A histidine on a helix marked one end of the binding groove in the target, Membrane Associated Guanylate Kinase Inverted-2 (MAGI-2). The starting design, an 81-residue minibinder, laid its C-terminal tail along this groove.

Target sequence: GSSGSSGYKELDVHLRRMESGFGFRILGGDEPGQPILIGAVIAMGSADRDGRLHPGDELVYVDGIPVAGKTHRYVIDLMHHAARNGQVNLTVRRKVLSGPSSG

Starting binder sequence: EERYVLTDEEAEEYAKIFRKYFPGYEIDENGEEILPIPVPFLEYEVDEDGNVVPPTYPARLVKENGKVVLVLGKKLKSSLV

Computed backbone of the complex, before any changes:
């Protein structure tokens, strides 16, 4: 990392919809301003088969639309729209852990 | 916040879960990384597909007075997509 502070990386994840959906859980957004998180990734679902999403990733864009600070319902509505398109582009932010140091 | 003092066995189980998603995760006094983990000793929920699953909480592990404490935040809304 640069400056020695914790950092983040962004990943763009493209998923195709399967009959069962995209195969992961959306968490959080219970109040405006709370982060939207990736929860469980369903075995053999689209997200699992892609392999890039991890539980705990913060969802920041759905199909280019910012979701940081949005409600759970807002994000679910975006995912339902993406489901009608048959695919979704997600941008997630993941904290990068430094190597070990004295602790 | 709900706080659960873990036995040594429980602490090892949860540490494996955290390290599965964050290899190198360390339990210390600050508990730096919060993960959405299933908590199977709490009341199970029914998801959108009708499956009975454990609830998911934002959680962290901290070390307090030589013991590992599981700290749960507010239960999160959860939806399968």

All structures and outcomes below came from computational prediction and assessment of the interface, not from measurement.

Binder K77, S79 and V81 paired with the target's backbone, and S79 also hydrogen-bonded to the histidine, target H72. Each trial mutated the best binder so far, termed the parent sequence.

## Trial 1: F22E/Y44E

F22E/Y44E gave no predicted change from the parent sequence, which was retained. Binder F22 had rested against target L97, whereas E22 found no stable partner, and position 44 had none before or after. The phenylalanine contact therefore appeared dispensable.

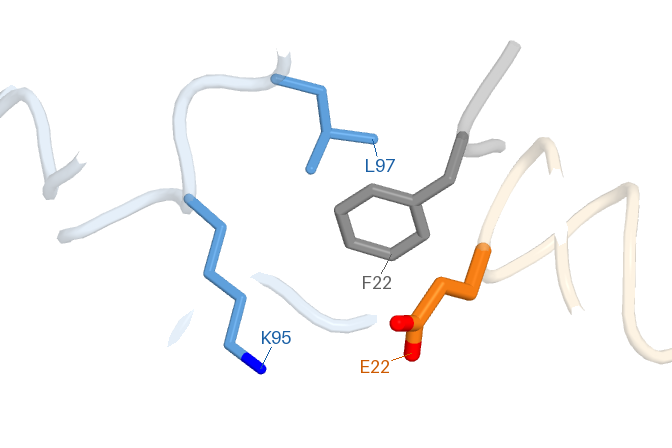
F22E near target K95 and L97, with the old side chain in gray, the new one in orange and target residues in blue. These views use one predicted model apiece and draw its polar contacts as dashes; the text follows the consensus of the predictions, so the two can differ.

## Trial 2: F22R

F22R was likely an improvement and was carried forward. Binder R22 only grazed target L97, so packing did not explain the gain. Because the glutamate variant had brought no benefit, positive charge may have suited this loop position, although no salt bridge appeared.

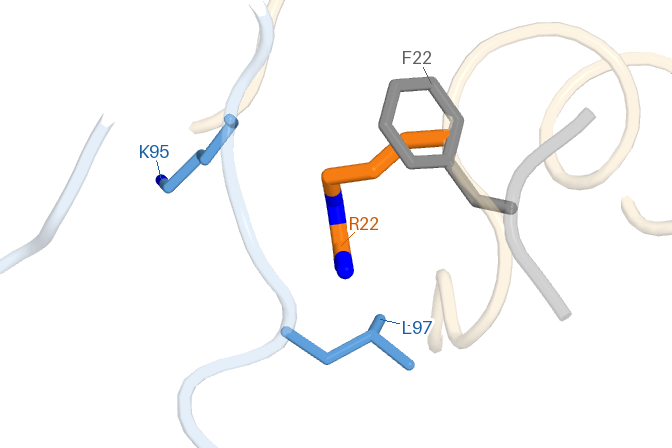
F22R with target K95 and L97.

## Trial 3: Y21I/K75E

For Y21I/K75E, predicted affinity declined, and the pair was discarded. In the binder's helix, Y21 had touched target P55 and G56, while the smaller I21 reached only P55. Binder position 75 still brushed target D30, but now with a like charge. Binder K77 also lost its packing against that aspartate, while S79 gained packing against target H72. Either mutation could have been responsible.

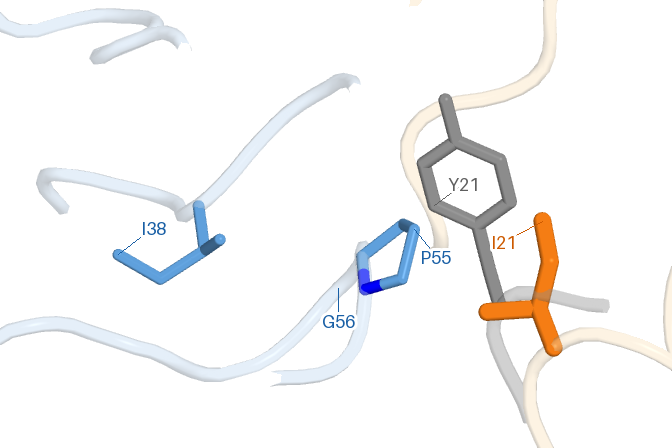
Y21I with target I38, P55 and G56.

## Trial 4: S79R

With S79R in place, modelled binding was about the same, and serine was retained. Binder R79 kept the backbone hydrogen bond with target I26 and the contact with target I76, but lost the bond to target H72. Its long aliphatic stem may have offset that loss.

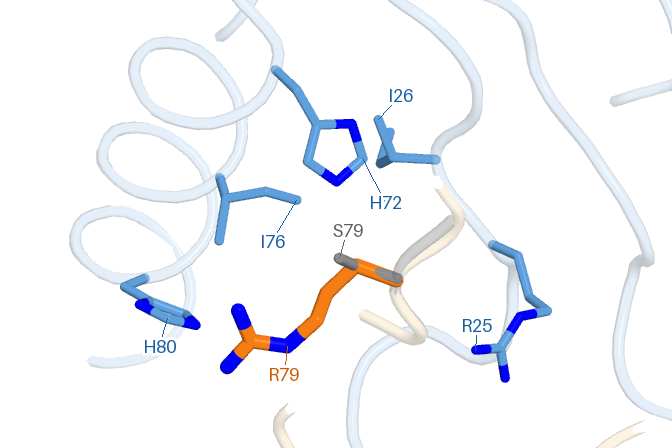
S79R with target R25, I26, H72, I76 and H80.

## Trial 5: L76R

L76R was a predicted regression and was not kept. Binder L76 had lain against target L27 and G28, whereas R76 contacted only L27. The binder shifted, separating its P36 and T56 from target L27 and breaking the salt bridge between binder D47 and target R25. A long, charged side chain probably fitted this nonpolar patch poorly.

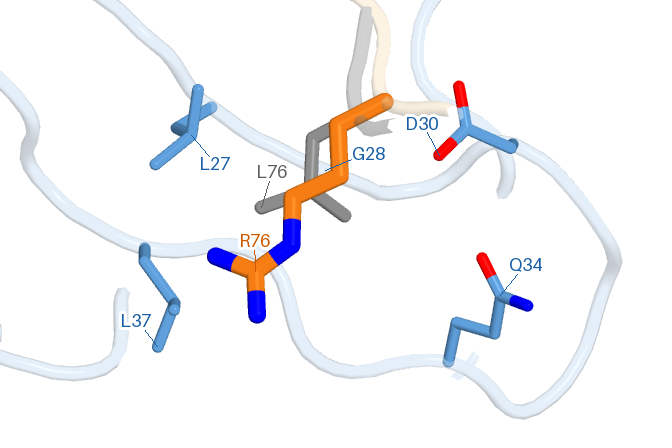
L76R with target L27, G28, D30, Q34 and L37.

## Trial 6: S78A/V81E

S78A/V81E was likely a large setback and was rejected. Binder S78 had hydrogen-bonded to target R25. Binder V81 had bonded to the backbone of target F22 and F24, with its side chain among target F24, I26 and M79. The variant could not be placed reliably on the target, possibly because of the missing hydroxyl, the charge facing a hydrophobic pocket, or both.

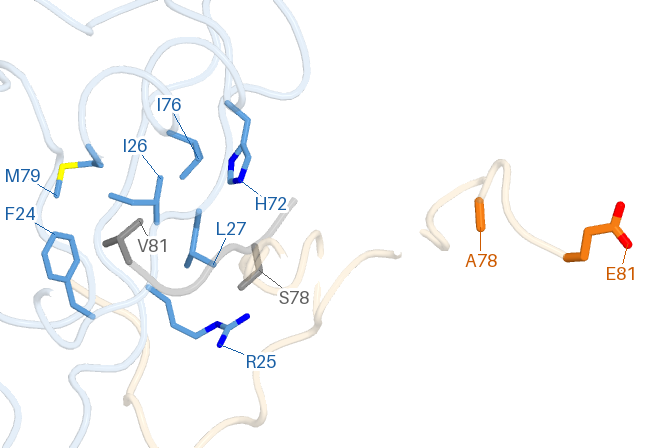
S78A/V81E laid onto the earlier design's pose, with target residues including F24, R25, I26 and M79.

## Trial 7: L72R

For L72R, computed affinity fell, and leucine was retained. Binder L72 had no persistent target contact, yet the variant's placement became uncertain. The contacts did not explain this; arginine may have disturbed the binder's own fold around this strand.

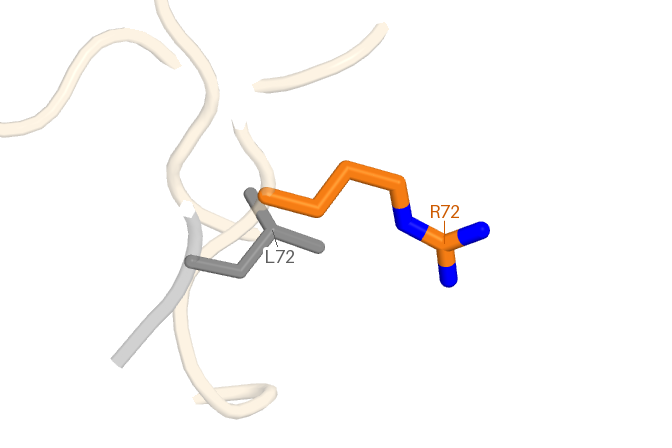
L72R, with no target residue close enough to be drawn.

## Trial 8: T56M/K77S

With T56M/K77S in place, predicted binding was weaker, and both mutations were dropped. Binder M56 lost the threonine's contact with target L27. Binder S77 preserved the backbone bonds to target G28 and D30 and the contact with target H72, but exchanged packing against D30 for another hydrogen bond. Binder R22 also came near the like-charged target K95. Lost packing or repulsion may have outweighed the new bond, but the mutations were not tested separately.

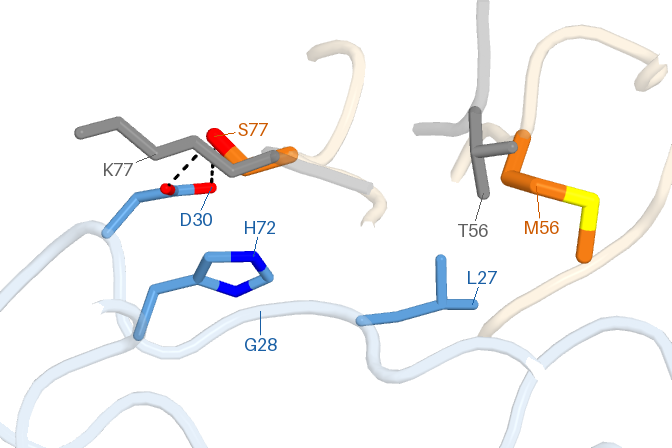
T56M/K77S with target L27, G28, D30 and H72.

## Trial 9: R3K/I27L

R3K/I27L produced no computed change, and the parent sequence stood. Both mutations were conservative, and neither position engaged the target steadily before or after.

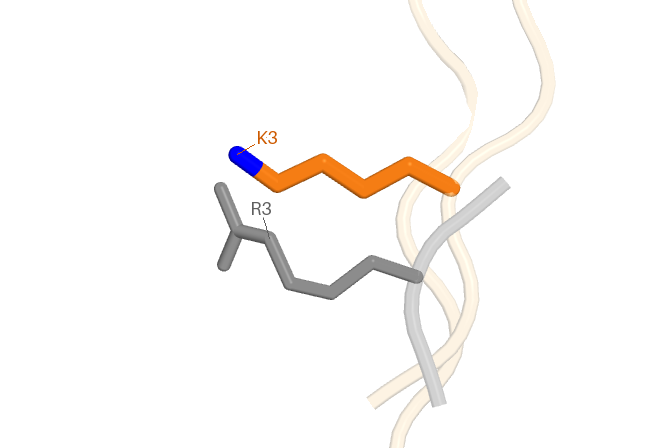
R3K, with no target residue close enough to be drawn.

## Trial 10: R22E/V53N

R22E/V53N was a predicted setback and was discarded. Binder E22 lost the arginine's faint contact with target L97, and position 53 had no stable partner in either form. The binder moved, and its T56 left target L27. The result agreed with the earlier preference for arginine at position 22, although a polar residue in the strand at position 53 may also have contributed.

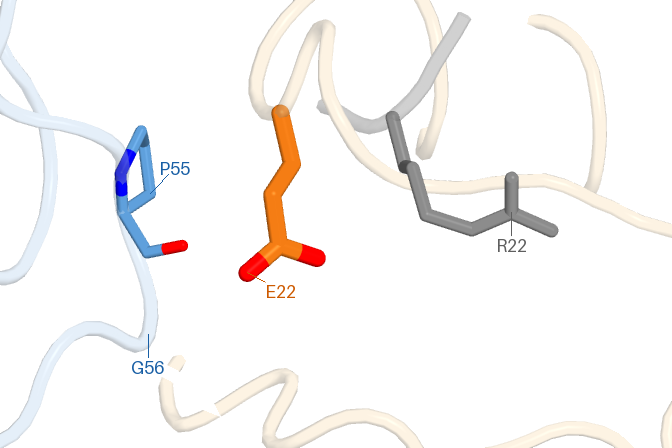
R22E with target P55 and G56, the old binder laid onto the new pose.

## Trial 11: L76N

For L76N, modelled affinity declined, so leucine stayed. Binder N76 still touched target L27 and G28, leaving the contacts unchanged. Together with L76R, this suggested that the patch favored a hydrophobic side chain over a polar or charged one.

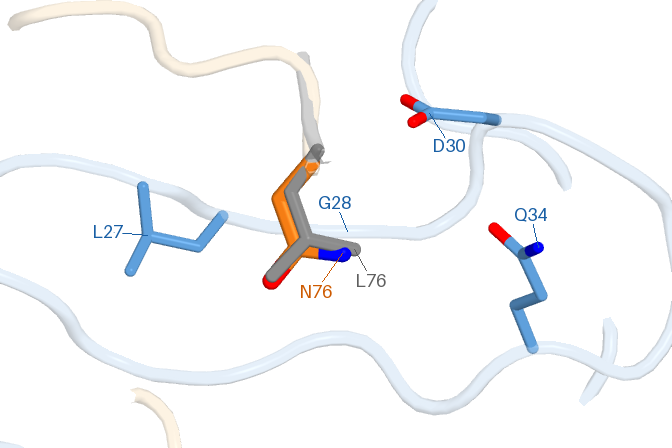
L76N with target L27, G28, D30 and Q34.

## Trial 12: V81E

With V81E in place, binding was predicted to be far weaker, and the mutation was rejected. No dependable binding mode remained. This mutation alone thus sufficed for a large loss, probably because the pocket of target F24, I26 and M79 suited valine but could not compensate for stripping water from a charged side chain.

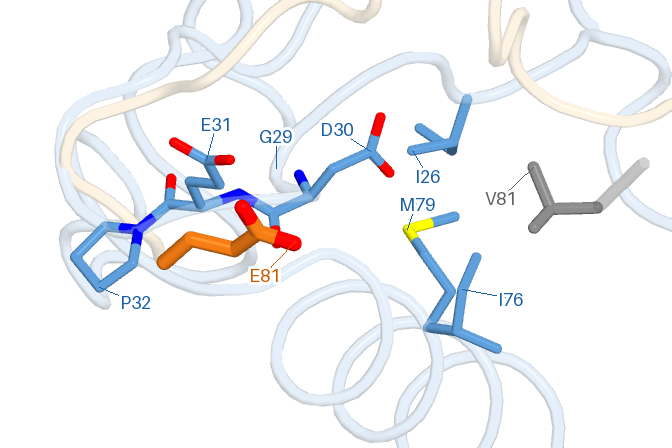
V81E laid onto the earlier design's pose, with target residues including I26, I76 and M79.

## Trial 13: S78L

S78L was a large computed regression and was not kept. The serine had hydrogen-bonded to target R25, and the variant had no reliable placement. Leucine lacks the hydroxyl for that bond, and its bulk may also have crowded the binder's tail.

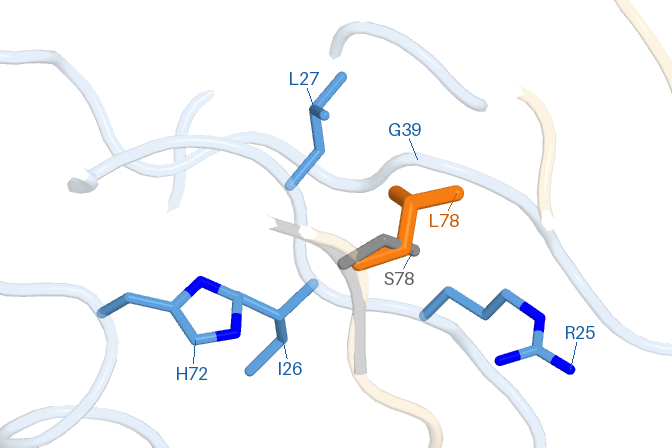
S78L with target R25, I26, L27, G39 and H72.

## Trial 14: S79E

S79E was likely a setback, leaving the parent sequence unchanged. Like serine, binder E79 bonded to target I26 and H72 and touched target I76, so the contacts offered no explanation. Since arginine had been tolerated, negative charge seemed a likelier cause than size.

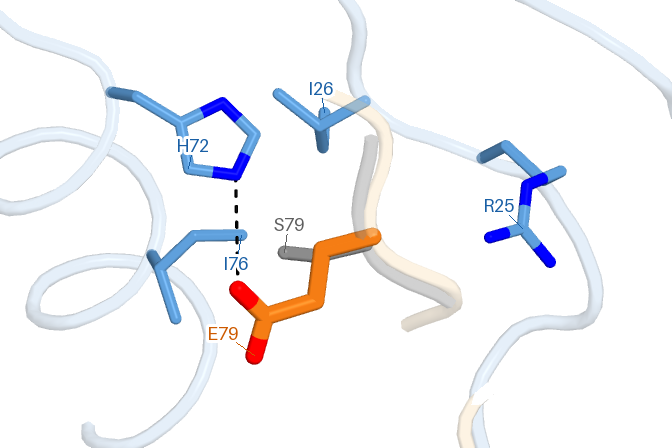
S79E with target R25, I26, H72 and I76.

## Trial 15: P58Y

For P58Y, predicted affinity improved, and the mutation joined the parent sequence. Binder P58 had made no lasting target contact, whereas Y58 settled against target L37. Binder S78 also gained a backbone hydrogen bond to target R25. The aromatic ring probably extended the nonpolar interface, and removing proline may have eased the strand's geometry.

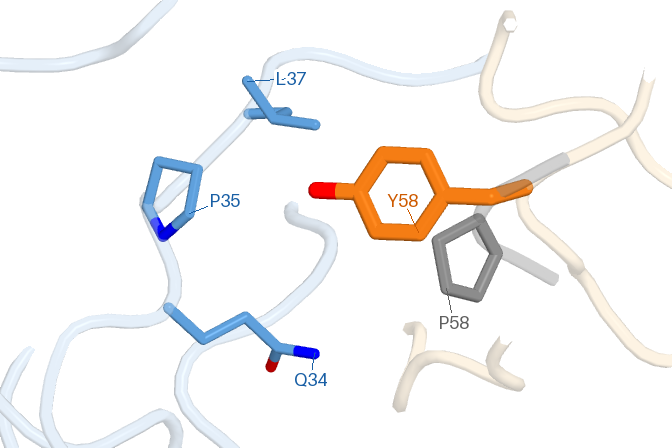
P58Y with target Q34, P35 and L37.

## Trial 16: I34Y/S79R

With I34Y/S79R in place, modelled binding was stronger, and both mutations were kept. Binder position 34 had no stable target contact with either side chain. Binder R79 again retained the contacts with target I26 and I76 but lost the bond to target H72, so the contacts did not account for the gain. S79R had been neutral in an earlier parent sequence and I34Y was never tested alone, so neither could be credited individually.

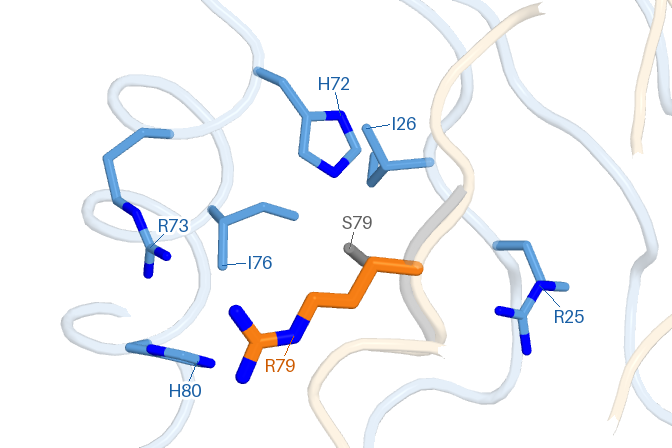
S79R with target R25, I26, H72, R73, I76 and H80.

## Final design

The best design carried F22R/I34Y/P58Y/S79R. It was predicted to bind far better than the starting design, with a confidently modelled interface.

Final binder sequence: EERYVLTDEEAEEYAKIFRKYRPGYEIDENGEEYLPIPVPFLEYEVDEDGNVVPPTYYARLVKENGKVVLVLGKKLKSRLV

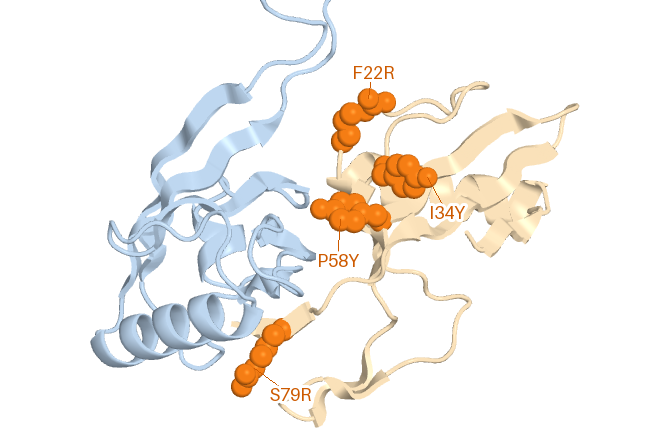
The whole final complex, with the target in pale blue, the binder in pale orange and side chains that differ from the start as orange spheres.

## What the predictions favored

The predictions favored a binder tail paired with the target's backbone through positions 77, 79 and 81. They preferred hydrophobic valine at 81 for the pocket of target F24, I26 and M79, small polar serine at 78 beside target R25, and leucine at 76 against target L27 and G28. Binder position 79 accepted serine or arginine. Binder L80, never varied, covered target F24, R25 and I42.

Outside the groove, the favored binder placed tyrosine at 58 against target L37 and arginine at 22 near target L97. It also kept Y21 against target P55, P36 and T56 against target L27, and the salt bridge from D47 to target R25.

The predictions argued most strongly against glutamate at binder position 81 and leucine at 78. They also disfavored glutamate at 79, polar or charged residues at 76, and arginine in place of binder L72, even though that leucine made no steady contact with the target.